The target is an HTH hxlR-type domain-containing protein from Bacillota. The site spans a largely polar helical surface, with neighbouring strands and a loop that carries hydrophobic side chains.

Target sequence: MSQVMEVVGGKWRLNVLWVINKYQSIRFNQLKREVNGITTIMLTRSLDILITNELVEKVDFQTLPLHVKYQLSSKGKSLMPLLKQINQWGKLYL

Starting design, an 84-residue minibinder: MSLEEIIERVERVLRTDDEEERKQVLAILDYVSYDVAHKNLEFAEEFSELYDIAEKAFKEGDREEEKRALRKLIKILRKVIAQQ

The predicted pose of the binder on its target:
């Protein structure tokens, strides 16, 4: 459990995953707008953890490395059914 | 790509109306929002807010507001470089 919480715990990371999944592929500032209340710093930290743990990927659409979107890896996609169940539980009880 | 090279690209876009070059610069600056947060936390939020203004101005066709936002973004990048 502690290992899971180190990766997807905290205020932002599950919602960051949820939004990336919703858009399938999304740029940094749009992602920031969609995760209500997140700051640039907290989004950067969230993405760093999620990328390091191979749940999120940066995708470069050109030879220039500065045209970047974020998407879920296959590992990150495999988590989404579980997160959907948590969301359904929340709708019933919260 | 260095922050100096990025500034040069933005300066060129201030002198041209080419829609594709302006789109490419905005895509670069979107990623730079992430990079600024790694290099200097002081300017990260302001940079992201100005990026949103520039992108909105571009989409709405407000070229003068787009240029104003881009000039402000250049000023922030120069401050980041000066701190290195």
């Amino acid at each position: 459990m502690s290992q899971v919480m180190e990766v997807v715990g905290g205020k932002w990371r599950l919602n960051v995953l949820w939004v990336i999944n919703k858009y399938q592929s999304i740029r940094f500032n749009q992602l920031k707008r969609e995760v209500n209340g997140i700051t640039t710093i907290m989004l950067t930290r969230s993405l760093d953890i999620l990328i390091t743990n191979e749940l999120v990927e940066k995708v470069d659409f050109q030879t220039l490395p500065l045209h970047v979107k974020y998407q879920l890896s296959s590992k990150g996609k495999s988590l989404m059914p579980l997160l959907k169940q948590i969301n359904q539980w929340g709708k019933l009880y919260l | 790509m260095s922050l100096e090279e990025i500034i040069e690209r933005v300066e060129r876009v201030l002198r041209t109306d080419d829609e594709e070059e302006r789109k490419q610069v905005l895509a670069i600056l979107d990623y730079v929002s992430y990079d600024v947060a790694h290099k200097n936390l002081e300017f990260a939020e302001e940079f992201s807010e100005l990026y949103d203004i520039a992108e909105k101005a571009f989409k709405e066709g407000d070229r003068e507001e787009e240029k104003r936002a881009l000039r402000k973004l250049i000023k922030i990048l120069r401050k980041v470089i000066a701190q290195q």

Binder helix 2 lies across target F28, N29, T44 and D48 and reaches target L66, H67 and V68. Helix 3 faces target N29, K32, R33 and T40. All structures and binding effects here are predicted, and none is an experimental finding. Each mutant is made from the reference, the best design so far, and compared with it. Edits always name binder residues.

E55V removes a helix 3 glutamate that forms a salt bridge with target R33. This mutant's predicted affinity sinks far below the reference. V55 finds no stable partner, and binder D30 stops packing against target F28. Valine is short and uncharged, so the lost charge pair is the likely cost.

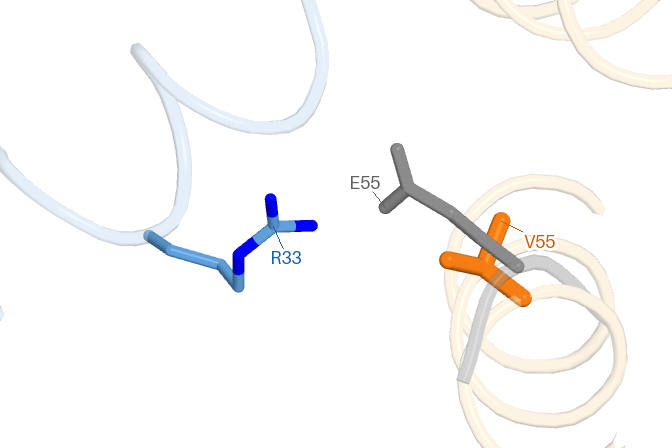
E55V beside target R33, with the old side chain gray, the new one orange and the target residue blue. In every panel, a dashed line is a polar contact in that particular model; the text counts only contacts that most of the models share.

S33F replaces a helix 2 serine that rests against target F28 and hydrogen-bonds to target N29. With this edit, modelled binding goes down sharply. The binder no longer settles into a reliable position, probably because a phenyl ring is too large for the space.

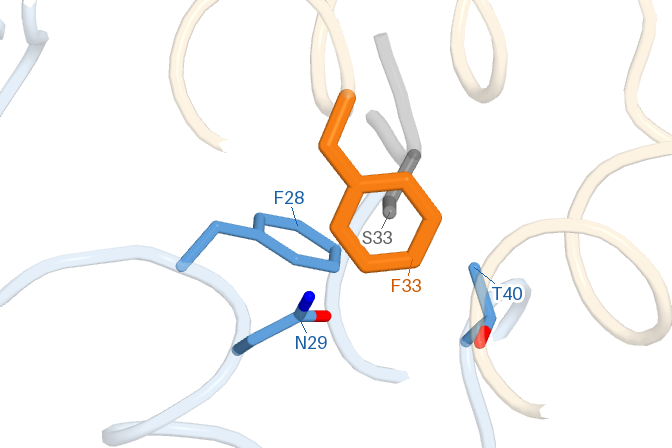
S33F with target F28, N29 and T40.

D30E and Y34D both fall on helix 2. Binder D30 lies against target R27 and F28, and hydrogen-bonds to the F28 and N29 backbone and the N29 side chain. Binder Y34 touches target F28 and T44 and hydrogen-bonds to D48. The pair is predicted to yield a much looser binder, with no dependable binding geometry. Glutamate may overshoot the backbone groups, and aspartate may repel target D48, but the effects cannot be separated.

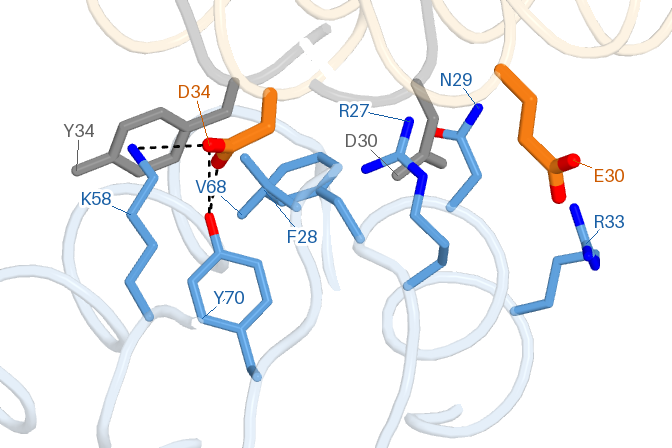
Y34D and D30E among target residues including R27, F28, N29 and K58.

D30W, Y51L and D52S alter the same backbone-binding aspartate and two helix 3 residues: Y51, which leans on target N29, and D52, which pairs with target R33. The set severely hinders computed binding and leaves the complex poorly defined. Tryptophan cannot accept hydrogen bonds as a carboxylate does, which is one plausible cause among several.

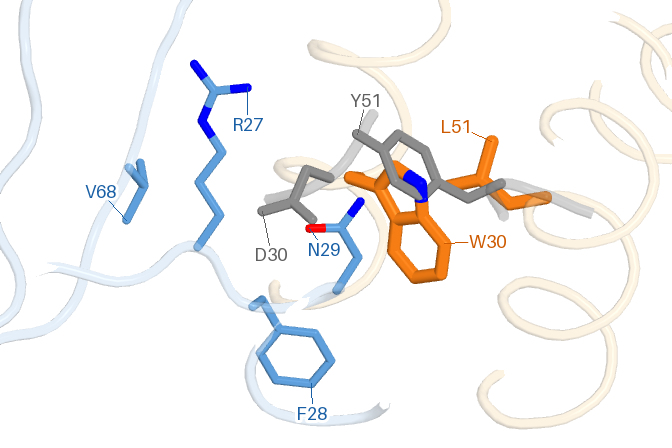
D30W and Y51L with target R27, F28, N29 and V68.

R9I changes a helix 1 arginine that has no lasting contact with the target. So edited, the binder is expected to bind about as strongly, and the edit is not kept. I9 makes no stable contact either, which likely explains the indifference.

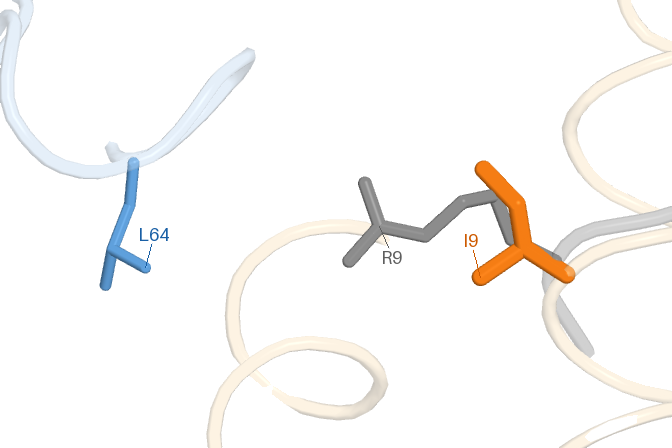
R9I with target L64.

Logged A44L and D52L, on helix 3, where A44 sits against target T40 and D52 forms a salt bridge with target R33. Predicted affinity: greatly worsened. No trustworthy arrangement emerges. Leucine may crowd the close approach at position 44, while at 52 it offers the arginine no polar partner.

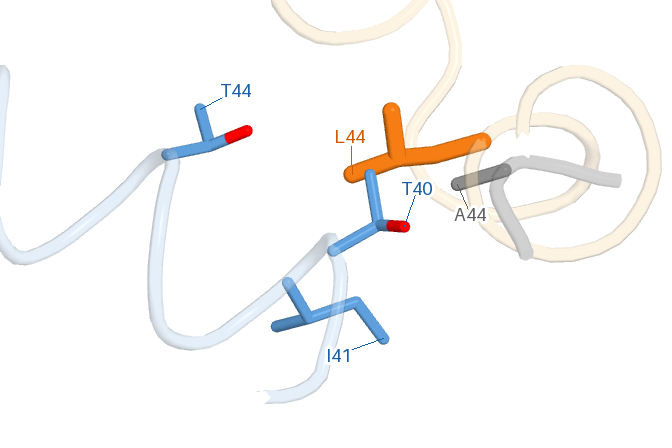
A44L with target T40, I41 and T44.

D30S and H38N edit helix 2, where D30 holds the backbone of target F28 and N29, and H38 touches target T44 and hydrogen-bonds to D48. The mutant's computed affinity falls far below the reference, and its placement is too uncertain for contacts to be read. Both replacements are polar but shorter, so they may fail to reach the old partners.

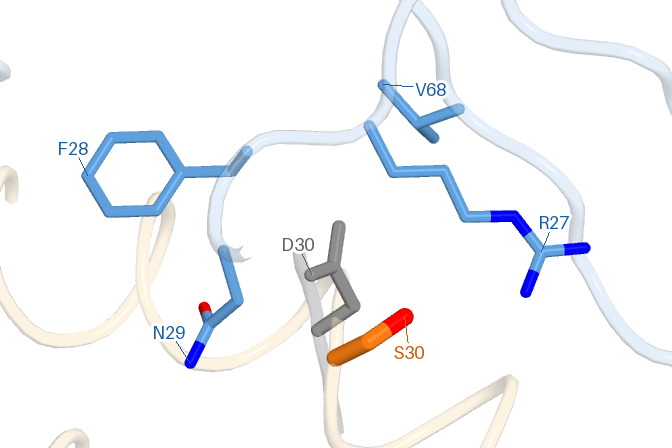
D30S with target R27, F28, N29 and V68.

S33H, A37S and L41W come together. Binder S33 meets target F28 and N29, binder A37 fits against target T40 and T44, and binder L41, early in helix 3, only grazes target I41. With these edits, predicted binding drops steeply, and no clear bound position remains. Every replacement is larger than the original, so crowding is plausible, and at position 33 it would agree with S33F.

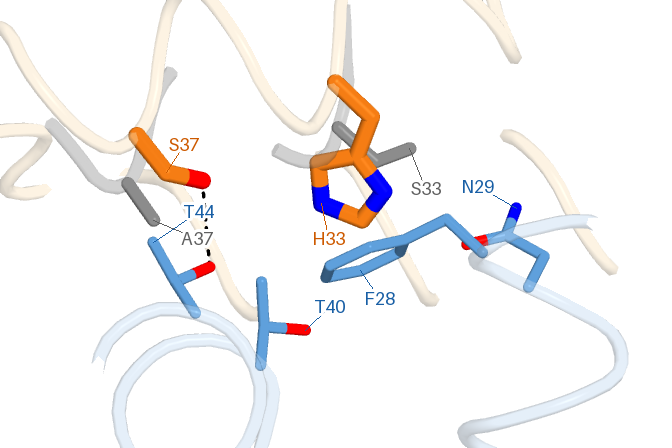
S33H and A37S with target F28, N29, T40 and T44.

D30N, L41P and Y51F change the aspartate bonded to target F28 and N29, the leucine brushing target I41, and the tyrosine against target N29. In the model they yield a far looser binder that lacks a settled orientation. Asparagine keeps aspartate's shape but loses the charge and turns an acceptor into a donor. That could weaken the hold on the backbone, though no edit is isolated here.

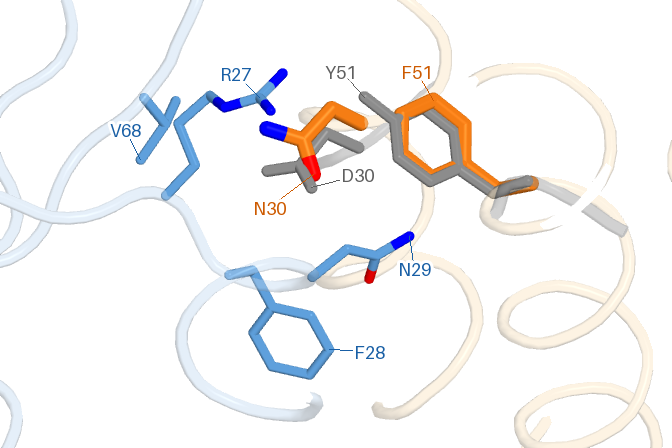
D30N and Y51F with target R27, F28, N29 and V68.

L41P now comes alone, replacing the leucine that skims target I41. It helps predicted binding, and this mutant becomes the reference. P41 makes real packing contact with target I41. Proline is often well suited to the first turn of a helix, and its compact ring may fit this surface more closely. The previous mutant's loss therefore probably involves D30N, Y51F or both.

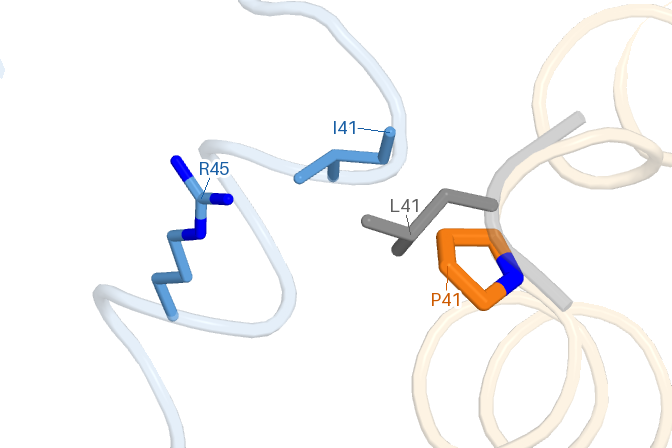
L41P with target I41 and R45.

Y31H and S33T sit on helix 2, where Y31 lies against target L66 and V68, and S33 touches target F28 and hydrogen-bonds to N29. With both edits, the binder is expected to bind more strongly, and they join L41P in the reference. H31 keeps the tyrosine's partners. T33 keeps the serine's and also packs against target N29. Threonine's extra methyl may fill a small gap while its hydroxyl preserves the bond, but either edit could be responsible.

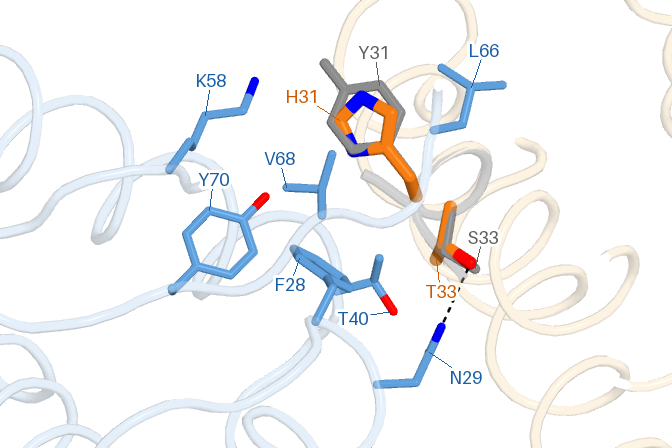
Y31H and S33T among target residues including F28, N29, L66 and V68.

Logged M1V and S48W. The binder's N-terminal M1 touches target L66, while S48 on helix 3 hydrogen-bonds to target N29 and K32 and lies against K32 and T40. Modelled affinity: much worse. V1 loses its hold on target L66. W48 keeps the bond to target N29 and presses on N29, K32 and R33, but gives up the K32 bond and the T40 contact. Binder D30 gains packing with target N29. The added packing apparently cannot make up for what is lost.

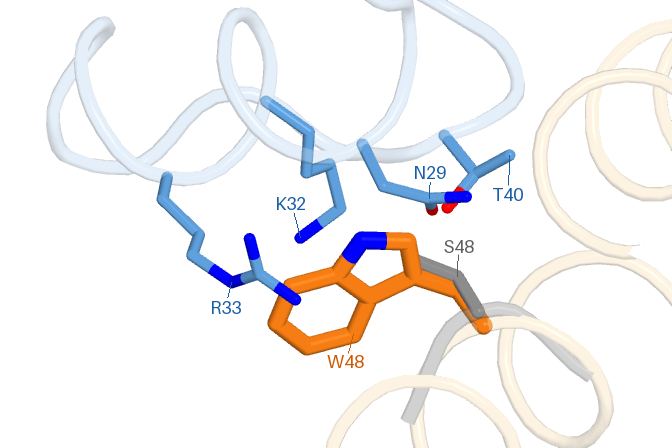
S48W with target N29, K32, R33 and T40.

M1R, A27T and A44M replace residues that touch target L66, H67 and T40, respectively. The mutant's predicted affinity lands far below the reference, without a credible bound structure. The alanines, on helices 2 and 3, may sit where there is little spare room, and arginine is probably a poorer neighbour for a leucine than methionine is.

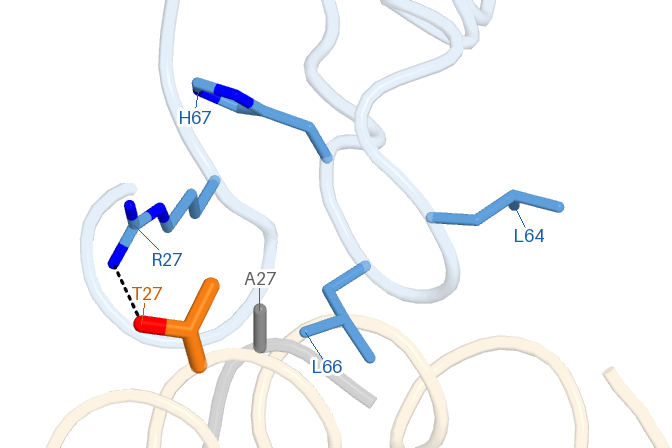
A27T with target R27, L64, L66 and H67.

E11R reverses the charge of a helix 1 residue with no persistent target contact. Computed binding stays about where it is, and the reference keeps E11. R11 also lies away from the target, presumably too far for its charge to matter.

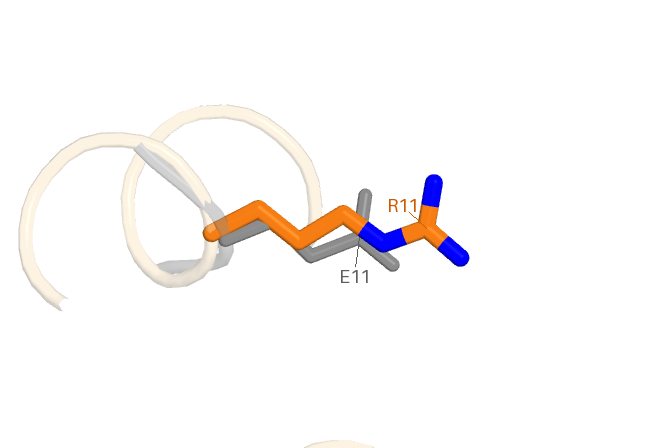
E11R, with no target residue near enough to draw.

H31Y, Y34F and Y51W exchange one ring for another at each position. Binder H31 touches target L66 and V68, binder Y34 touches target F28 and T44 and hydrogen-bonds to D48, and binder Y51 rests on target N29. The set is predicted to yield a much looser binder. All three rings keep their packing partners, and Y31 adds a hydrogen bond to target K58, but F34 has no hydroxyl for target D48. That lost bond is a reasonable suspect, although undoing Y31H or enlarging position 51 may also count.

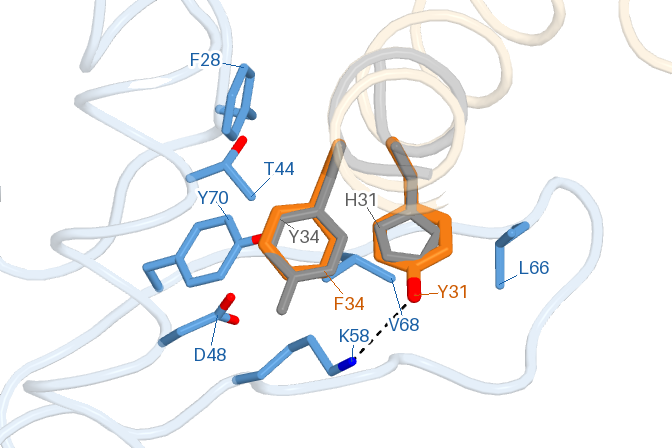
Y34F and H31Y among target residues including F28, D48, K58 and L66.

Q24K and D35L on helix 2 accompany D52N on helix 3. In the reference, Q24 touches target L64, D35 has no stable partner, and D52 lies against target R33 in a salt bridge. The set helps modelled binding, and all three edits are carried forward. K24 still touches target L64, L35 remains out of contact, and N52 hydrogen-bonds to target R33. Binder Y34 gains packing and a hydrogen bond with target K58, while binder S48 loses contact with target T40. Position 52 thus seems able to work without a charge in this setting. The added Y34 contacts may contribute, but the gain cannot be assigned to one edit.

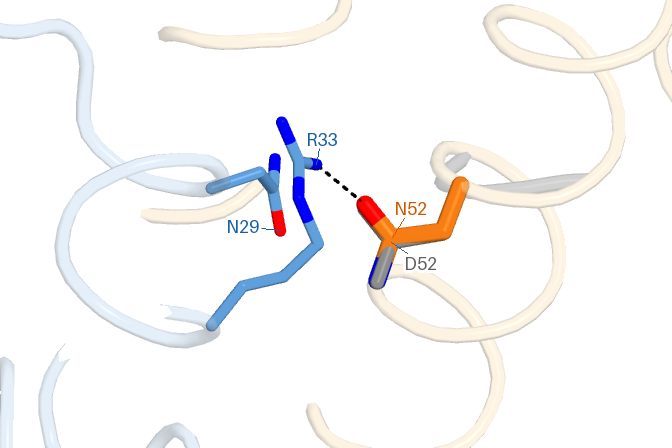
D52N with target N29 and R33.

R9W changes the helix 1 arginine, which in this reference just brushes target L64. The edited binder is expected to bind about as strongly, so R9 stays. W9 makes the same glancing contact, suggesting that the position is too peripheral for a large hydrophobic side chain to help.

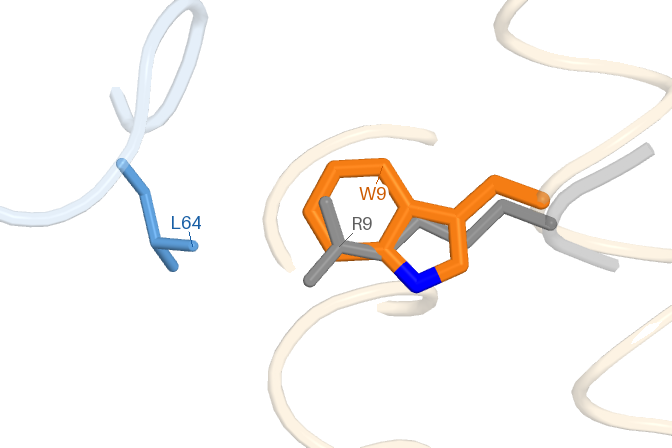
R9W with target L64.

Logged D30Q and Y51Q, replacing the aspartate bonded to target F28 and N29 and the ring that lies on N29. Predicted affinity: greatly worsened. The model finds no convincing placement. Glutamine is longer than aspartate and neutral, so it may fit the backbone site poorly, and it offers no aromatic surface at position 51.

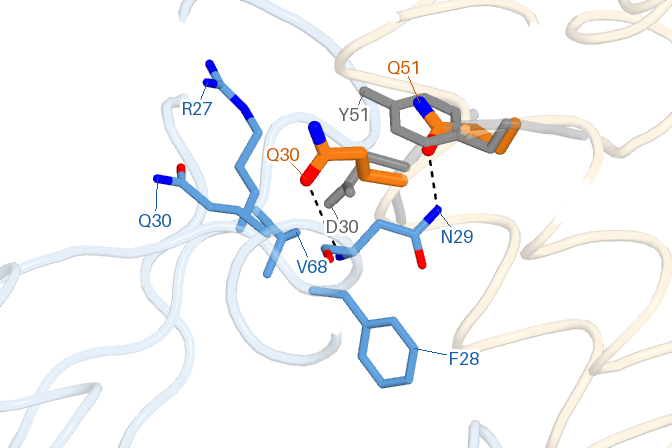
D30Q and Y51Q with target R27, F28, N29, Q30 and V68.

The best design overall carries Q24K, Y31H, S33T, D35L, L41P and D52N, and is predicted to bind far better than the starting design.

Final sequence: MSLEEIIERVERVLRTDDEEERKKVLAILDHVTYLVAHKNPEFAEEFSELYNIAEKAFKEGDREEEKRALRKLIKILRKVIAQQ

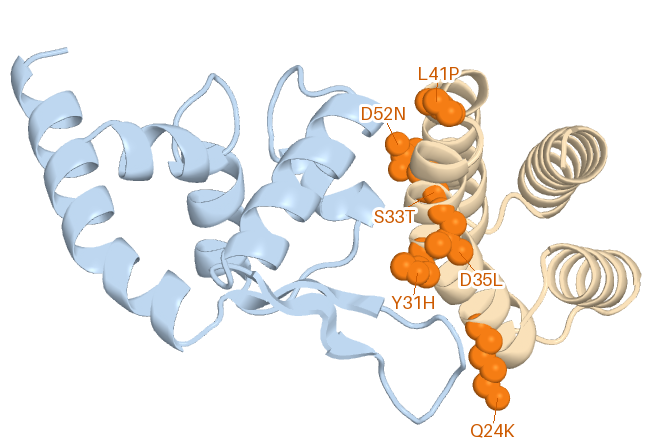
The final complex, with the target pale blue, the binder pale orange and side chains that differ from the start shown as orange spheres.

The predictions favor a binder that meets target F28 and N29 with compact polar side chains. Aspartate at binder position 30 holds the target backbone, and every mutant replacing it fares far worse, although each carries other edits too. Position 33 suits a small hydroxyl residue, serine or threonine. Binder Y34 and H38 supply hydrogen bonds to target D48, with Y34 also reaching target K58. Binder M1, I6, K24, I28 and H31 cover the hydrophobic patch of target L64, L66 and V68.

On helix 3, the clearest single-edit evidence favors proline at 41 against target I41 and glutamate at 55 paired with target R33. The favored design also keeps E45 and S48 bonded to target K32, tyrosine at 51 against target N29, and a polar partner for target R33 at 52, where asparagine serves.

The predictions argue against a ring at binder position 33 and against losing the salt bridge at 55. Less directly, because the edits come in groups, they also disfavor enlarging positions 27, 37, 44 or 48 and removing the hydroxyl at 34. The edits tried at positions 9 and 11 make little predicted difference.